# Designing a minibinder against intraflagellar transport protein 22 homolog

Intraflagellar transport protein 22 homolog is a Rab-like component of the machinery that moves cargo along cilia. The site considered here spans several strands, nearby loops and a helix, with hydrophobic side chains bordered by charged ones.

Target sequence: MFKVKILLIGPSECGKTALANFLSDTTESIGADYSPTQGVRILEFESHNLHNGNKSSSCDVELWDCAGDFKFESCWPALMKDSNGVAVVFNPDVPSHLKEIETWYSAFISSQGLLEGQCLLIAHHKPGSGADTNRPSLAPQLNKLPLIHSNLEEEPEEVRQEFNKYLGKVMRMLSESQEREEMSIIT

The starting minibinder, 68 residues long: GDPALDELARNIAELFDAESVTVDGRLVTVTIRDSRVDSLTVERFARSWDNYSVERRRDGLVLRLLVR

In silico complex, binder last:
């Protein structure tokens, strides 16, 4: 059984909660009175059909849906502890989000020295946005990261497939890192 | 006391929409009503700390963190 911790971060009102519910296949509210002032919730689910070479595999996902308010900055080290990857969600039609994700990148990705394969940008499109798949104009340090488009109204299963590809990369990188550590112990 | 610890305690309390928070030395105690967050989220957040406890009460949780 392979477990991964993924942080889902990004600006407030970018659609993180709806995306998290969709990816976890949950319609249940975790906590009956979840509110914008609550800063984190954890969704556990199993992800299937991950590519690991020629064999399909699965993993248990611990998805941390984290509030987009910077007032929680002092809590961020606790959120980041032992995370295996970070997905940054934003609305590409909101110019302030394009700037704001530079801060999320610095705080959660650059600070931890995460590899590009551990990171994902998700341009989440609100209902009625149409099929705009143009890559948004982002700061140079963000252009190196993988980016997918999320449109739950039009092509919802495509975002699940892309997220599963991302999980496969994270699993592969963790497996390779563990093998290197084991080899360094053996003389 | 320690202003950085007091700020952290307030932010943790706000993170969980806590009923109360106290700081005694290096011990942060947060009381959370059951209806505000599930116990899974509190326990997994608490694991980020070396010394913690999560106590079930009849109407909520008490999170205790010893912050170094």

All structures and binding effects below are computed predictions, so experiments might show something different. Each variant is made from, and compared with, the best design so far, called the template.

## 1. R44M

Binder R44, in helix 2, rests on target I42 and W64 and forms salt bridges with target E44 and E62. How does methionine compare?

Predicted binding is weaker. Methionine touches target I42, E44 and E62, but gives up W64 and the charge pairing, which probably explains the loss.

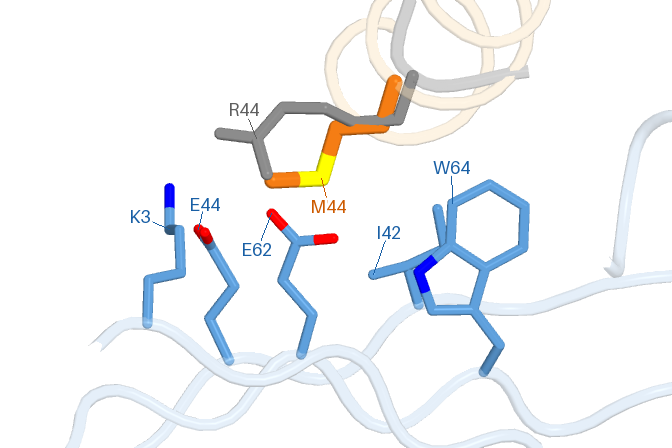
R44M, with the old side chain gray, the new one orange, and target residues including I42, E44, E62 and W64 blue. Here and below, any dashes link polar atoms that lie close in one sampled model; the text goes by what most predictions agree on, which may be fewer bonds.

## 2. N11W and S35K

Binder N11, in helix 1, hydrogen-bonds to target S74 and the K71 backbone, while binder loop residue S35 has no lasting contact. What happens with tryptophan and lysine, respectively?

The pair is predicted to be very harmful, and no reliable pose emerges. Tryptophan may be too bulky here, although its effect is not isolated.

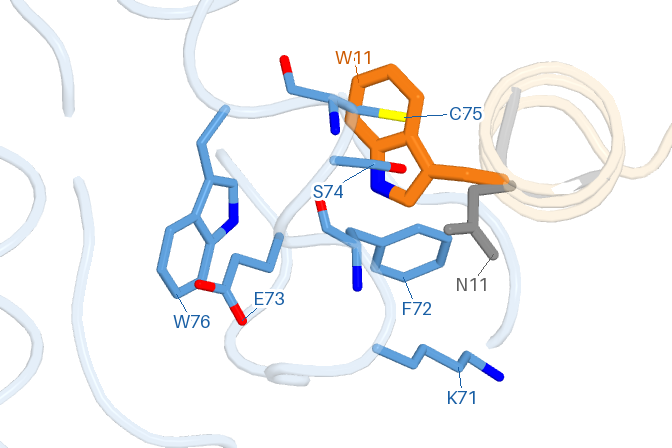
N11W laid onto the template's pose, beside target K71 through W76.

## 3. S48E

In helix 2, binder S48 touches and hydrogen-bonds with target A78 and K81. What does glutamate do here?

Predicted binding is far weaker, with the binder's placement uncertain. A longer, acidic side chain may fit poorly despite the nearby lysine.

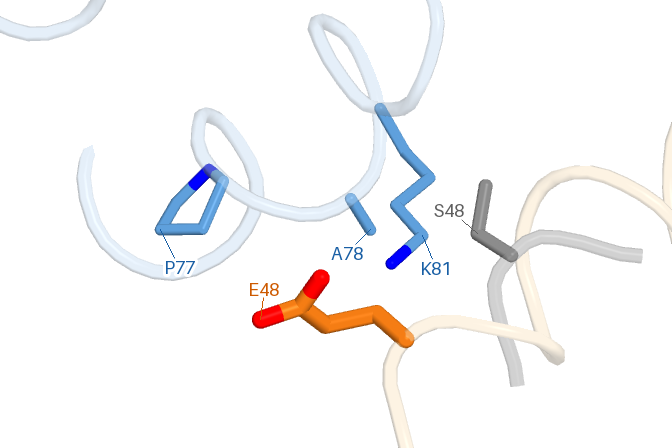
S48E beside target P77, A78 and K81.

## 4. I12T

Binder I12, in helix 1, only grazes target C75. What follows from replacing it with threonine?

This is predicted to be very harmful and leaves no dependable pose. So slight a contact hardly explains the result; isoleucine may support the binder's own fold.

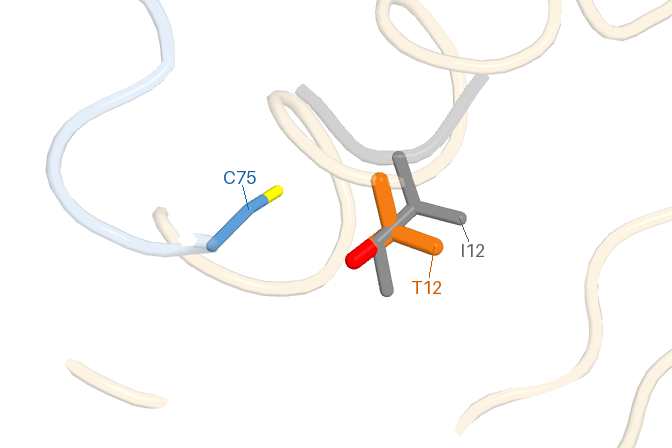
I12T beside target C75.

## 5. L8T and D38I

Binder L8, in helix 1, lies against target S74, and binder loop residue D38 has no regular target partner. How do threonine at 8 and isoleucine at 38 fare?

Predicted binding is much weaker, and the complex cannot be modelled with confidence. Threonine's branched side chain might unsettle the helix, but either replacement could be responsible.

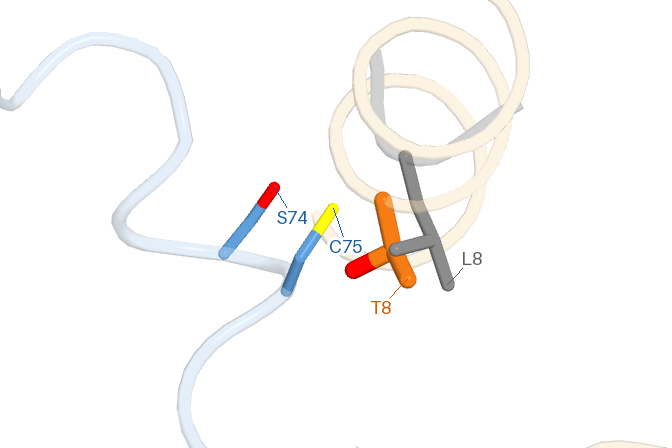
L8T beside target S74 and C75.

## 6. L15Y and R44L

Binder L15, in helix 1, sits among target V40, F72 and C75 and shares a backbone hydrogen bond with G39. Binder R44 pairs with target E44 and E62. What if they become tyrosine and leucine?

Together they are predicted to be very harmful. No convincing pose results; crowding at 15 and lost charge at 44 are both plausible causes.

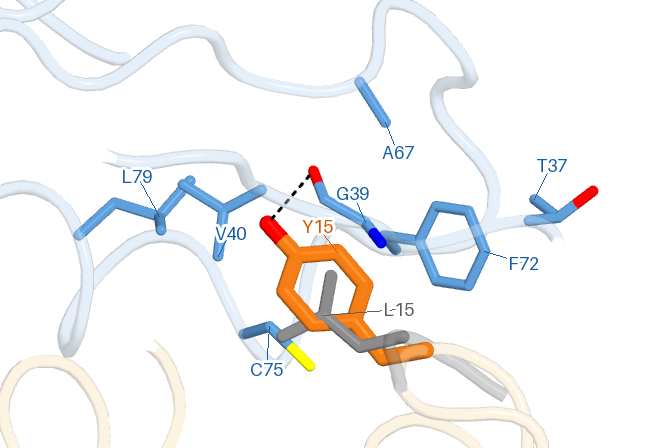
L15Y among target residues including G39, V40, F72, C75 and L79.

## 7. S35R

Binder S35 lies in a loop without persistent target contact. What does arginine change?

The replacement is predicted to be harmless but no improvement, so the template stays. Arginine also finds no lasting partner, which likely explains the tie.

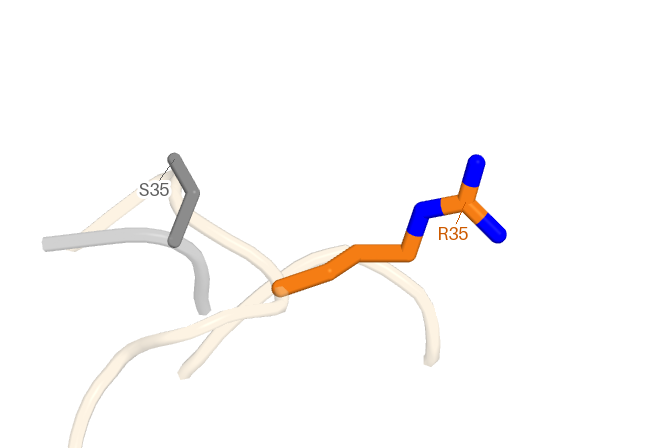
S35R, with the old binder laid onto the new pose and no target residue close enough to draw.

## 8. T41S

Binder T41, in helix 2, touches target V40 and hydrogen-bonds to the I42 backbone. What is the effect of serine, which lacks threonine's methyl group?

Predicted binding is stronger, and this variant becomes the template. Serine keeps the hydrogen bond and leans on target I42 instead of V40, perhaps letting the helix settle more comfortably against the strand.

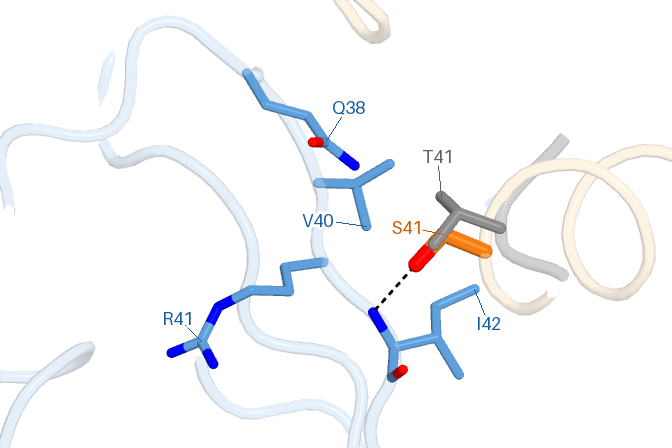
T41S beside target Q38, V40, R41 and I42.

## 9. N11Y

Binder N11 still hydrogen-bonds to target S74 and the K71 backbone. How does tyrosine fare in its place?

It is predicted to be very harmful, with no trustworthy pose. The ring probably cannot reproduce asparagine's compact fit.

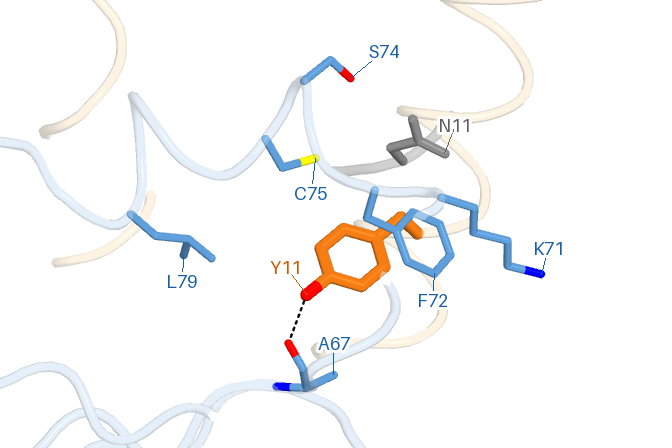
N11Y near target residues including K71, F72, S74 and C75.

## 10. N11Y and S48R

Binder N11 bonds to target K71 and S74, and binder S48 to target A78 and K81. What happens when tyrosine at 11 comes with arginine at 48?

Predicted binding is far weaker. The binder shifts: its Y11 hydrogen-bonds to the target S74 backbone and touches C75, P77 and A78. Its R48 pairs with target E62 and rests on W64, near the like-charged K5. Binder E14 and L15 gain contacts, but E14 loses its salt bridge to target K71 and binder L8 leaves target S74. New contacts evidently need not add up to a better fit.

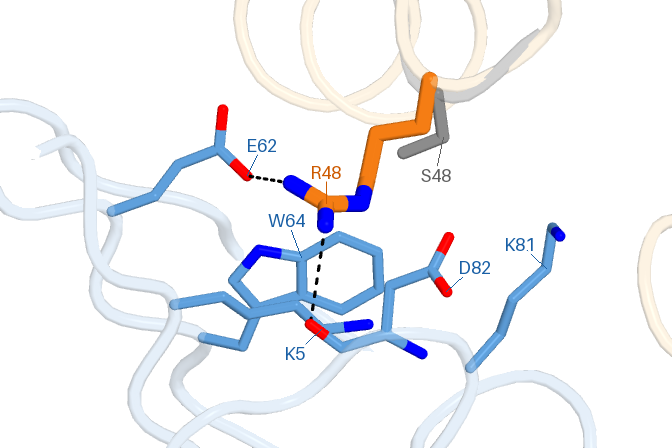
S48R near target K5, E62, W64, K81 and D82, with the old binder laid onto the new pose.

## 11. R33S

Binder R33 is a loop residue with no sustained target contact. What does serine do here?

The replacement is predicted to be helpful and joins T41S in the template. Serine does not engage the target either, so the contacts leave this gain unexplained.

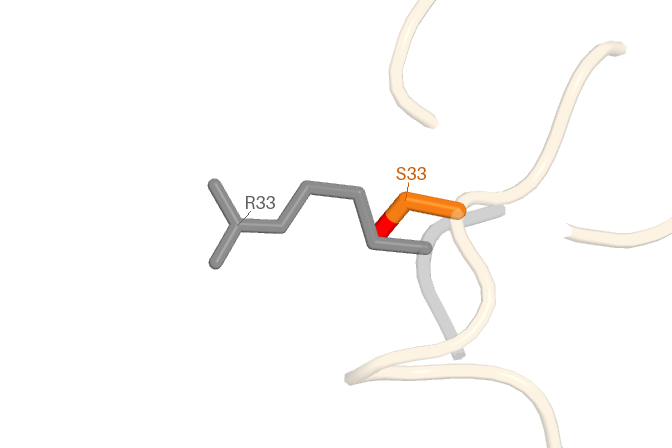
R33S, with no target residue close enough to draw.

## 12. S48R and W49L

Binder S48 contacts target A78 and K81, and its helix 2 neighbor W49 also leans on A78. How do arginine at 48 and leucine at 49 compare?

Predicted binding is stronger, and both replacements enter the template. The pose shifts, with binder R48 forming a salt bridge to target E62 and lying against W64 and the like-charged K5. Binder L49 makes no lasting contact. In helix 1, N11 and E14 gain contact with target C75 and E14 hydrogen-bonds to target S74, while L8 loses its contacts and N11 releases target K71.

Removing tryptophan may help the binder adopt a pose that suits arginine, but neither replacement can be credited alone.

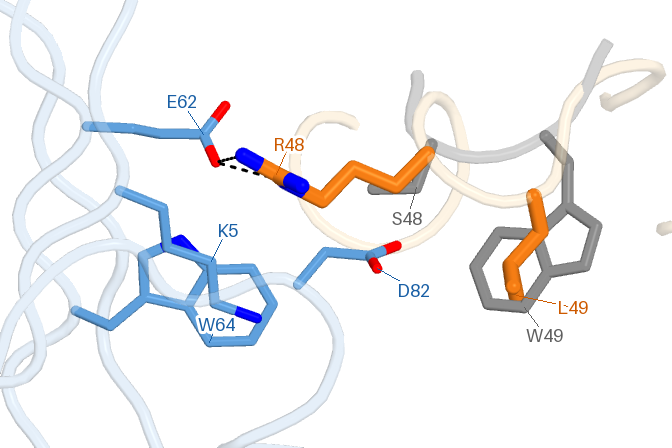
S48R and W49L near target K5, E62, W64 and D82, with the old binder laid onto the new pose.

## 13. N11Y

In the shifted template, binder N11 rests against target C75 and A78. What does tyrosine do in this setting?

It is predicted to be harmful. Tyrosine touches the same residues, suggesting that its bulk brings no advantage in this pose either.

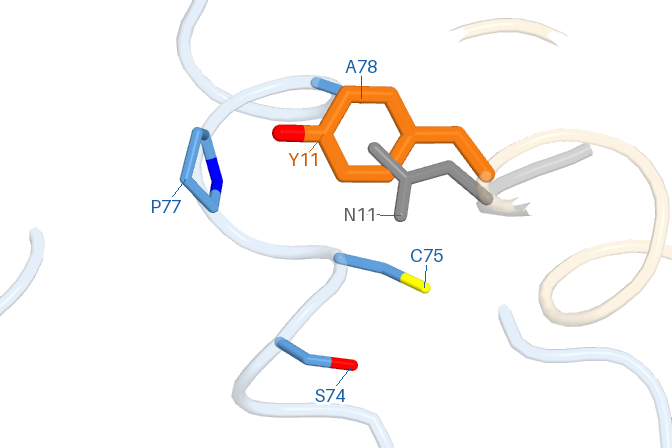
N11Y beside target S74, C75, P77 and A78.

## 14. S33R

Binder S33 has no regular target partner. What happens when arginine returns?

Predicted binding is weaker, in agreement with variant 11. Arginine still makes no lasting contact, but binder D38 stops packing against target Q38, hinting at an indirect effect through the loop.

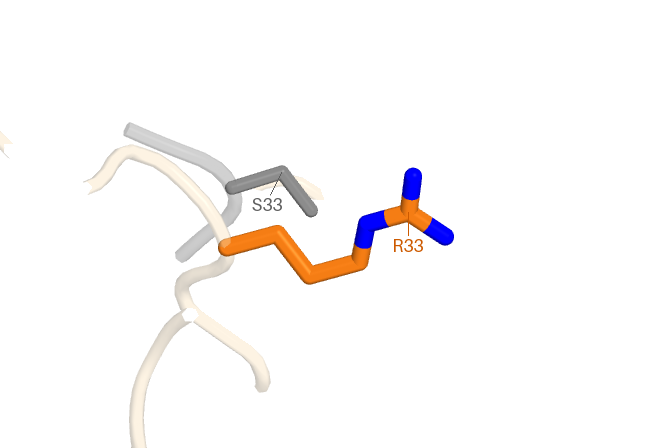
S33R, with no target residue near enough to show.

## 15. R48W

Binder R48 pairs with target E62 and lies along K5 and W64. How does tryptophan compare?

The replacement is predicted to be very harmful, leaving the binder without a clear placement. Tryptophan cannot form the salt bridge, and its rigid ring may fit badly where arginine can bend.

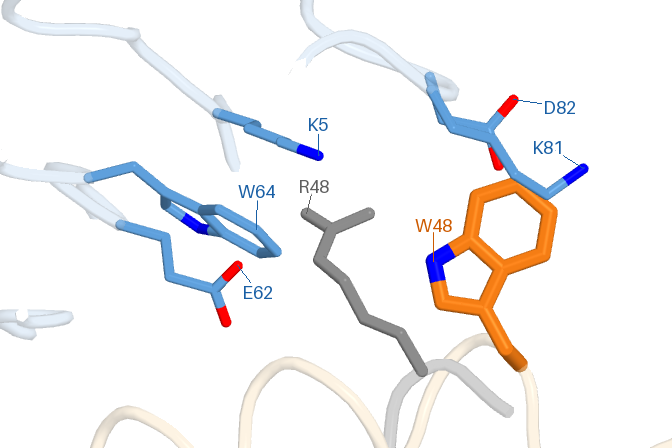
R48W laid onto the template's pose, near target K5, E62, W64, K81 and D82.

## 16. D38V and F45L

Binder D38 now hydrogen-bonds to target Q38, while binder F45, in helix 2, presses on target I42 and W64. What if they become valine and leucine?

Predicted binding is much weaker, and the pose is uncertain. Valine's side chain cannot hydrogen-bond and leucine offers less surface than phenylalanine; either loss could matter.

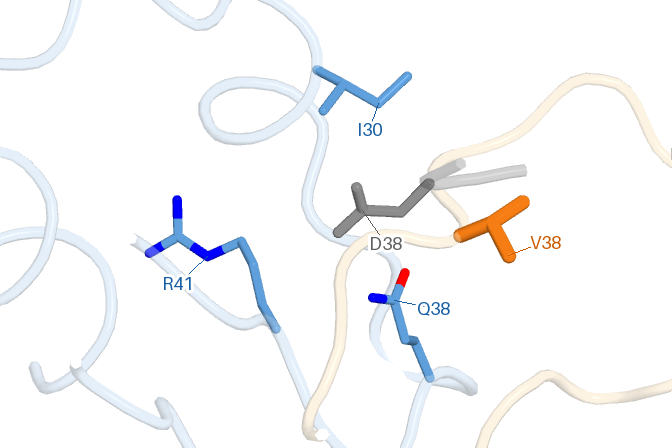
D38V laid onto the template's pose, near target I30, Q38 and R41.

## 17. L15F and R44E

Binder L15 nestles among target G39, V40, C75 and L79. Binder R44 bonds to the target I42 backbone and pairs with target E44. What follows from phenylalanine at 15 and glutamate at 44?

This combination is predicted to be very harmful and yields no reliable pose. Glutamate would face another negative charge and phenylalanine may crowd leucine's niche, though the effects cannot be separated.

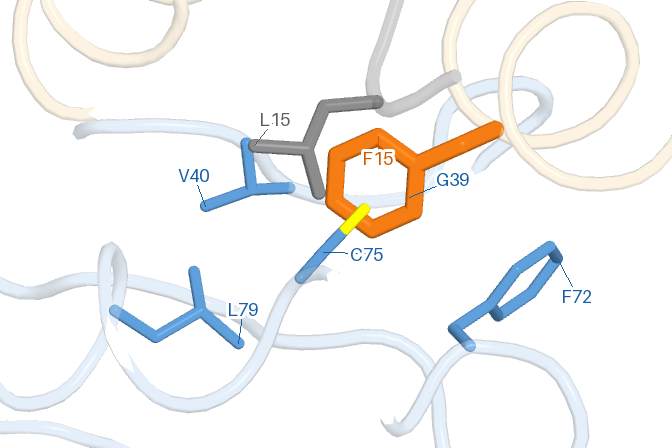
L15F among target G39, V40, F72, C75 and L79.

## What the predictions favor

Variant 12 is the best design overall, carrying R33S, T41S, S48R and W49L. Its predicted binding is far stronger than the starting design's, and its interface is modelled with confidence.

Final sequence: GDPALDELARNIAELFDAESVTVDGRLVTVTISDSRVDSLSVERFARRLDNYSVERRRDGLVLRLLVR

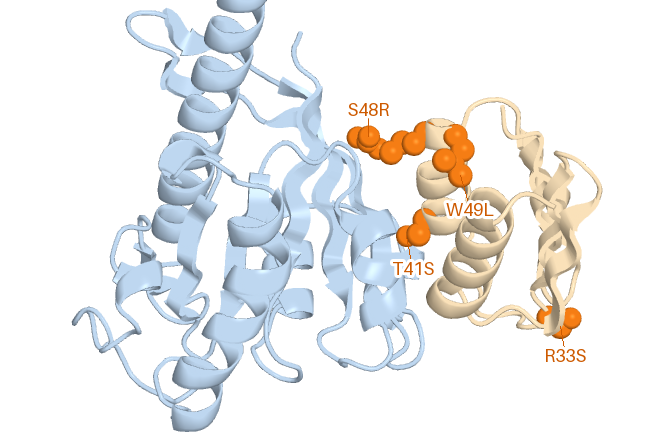
The final complex, with the target pale blue, the binder pale orange, and side chains that differ from the start as orange spheres.

The predictions favor a hydrophobic center, with binder L15 and F16 against target V40 and binder F45 against target I42 and W64. Around it they favor polar residues: a compact N11 and a hydrogen-bonding E14 facing the target helix, D38 beside target Q38, and a small S41 bonded to the target I42 backbone. Binder arginines 44, 47 and 48 supply positive charge for the acidic patch formed by target E44 and E62, although R48 brings a predicted gain only in the variant that also has L49. Away from the main contacts, isoleucine at binder position 12 and serine at 33 are preferred.

The predictions disfavor large aromatic rings at binder position 11, loss of the charge at 44, and glutamate or tryptophan at 48. Replacements at 8, 15, 38 and 45 also call for caution, though that evidence comes only from paired changes.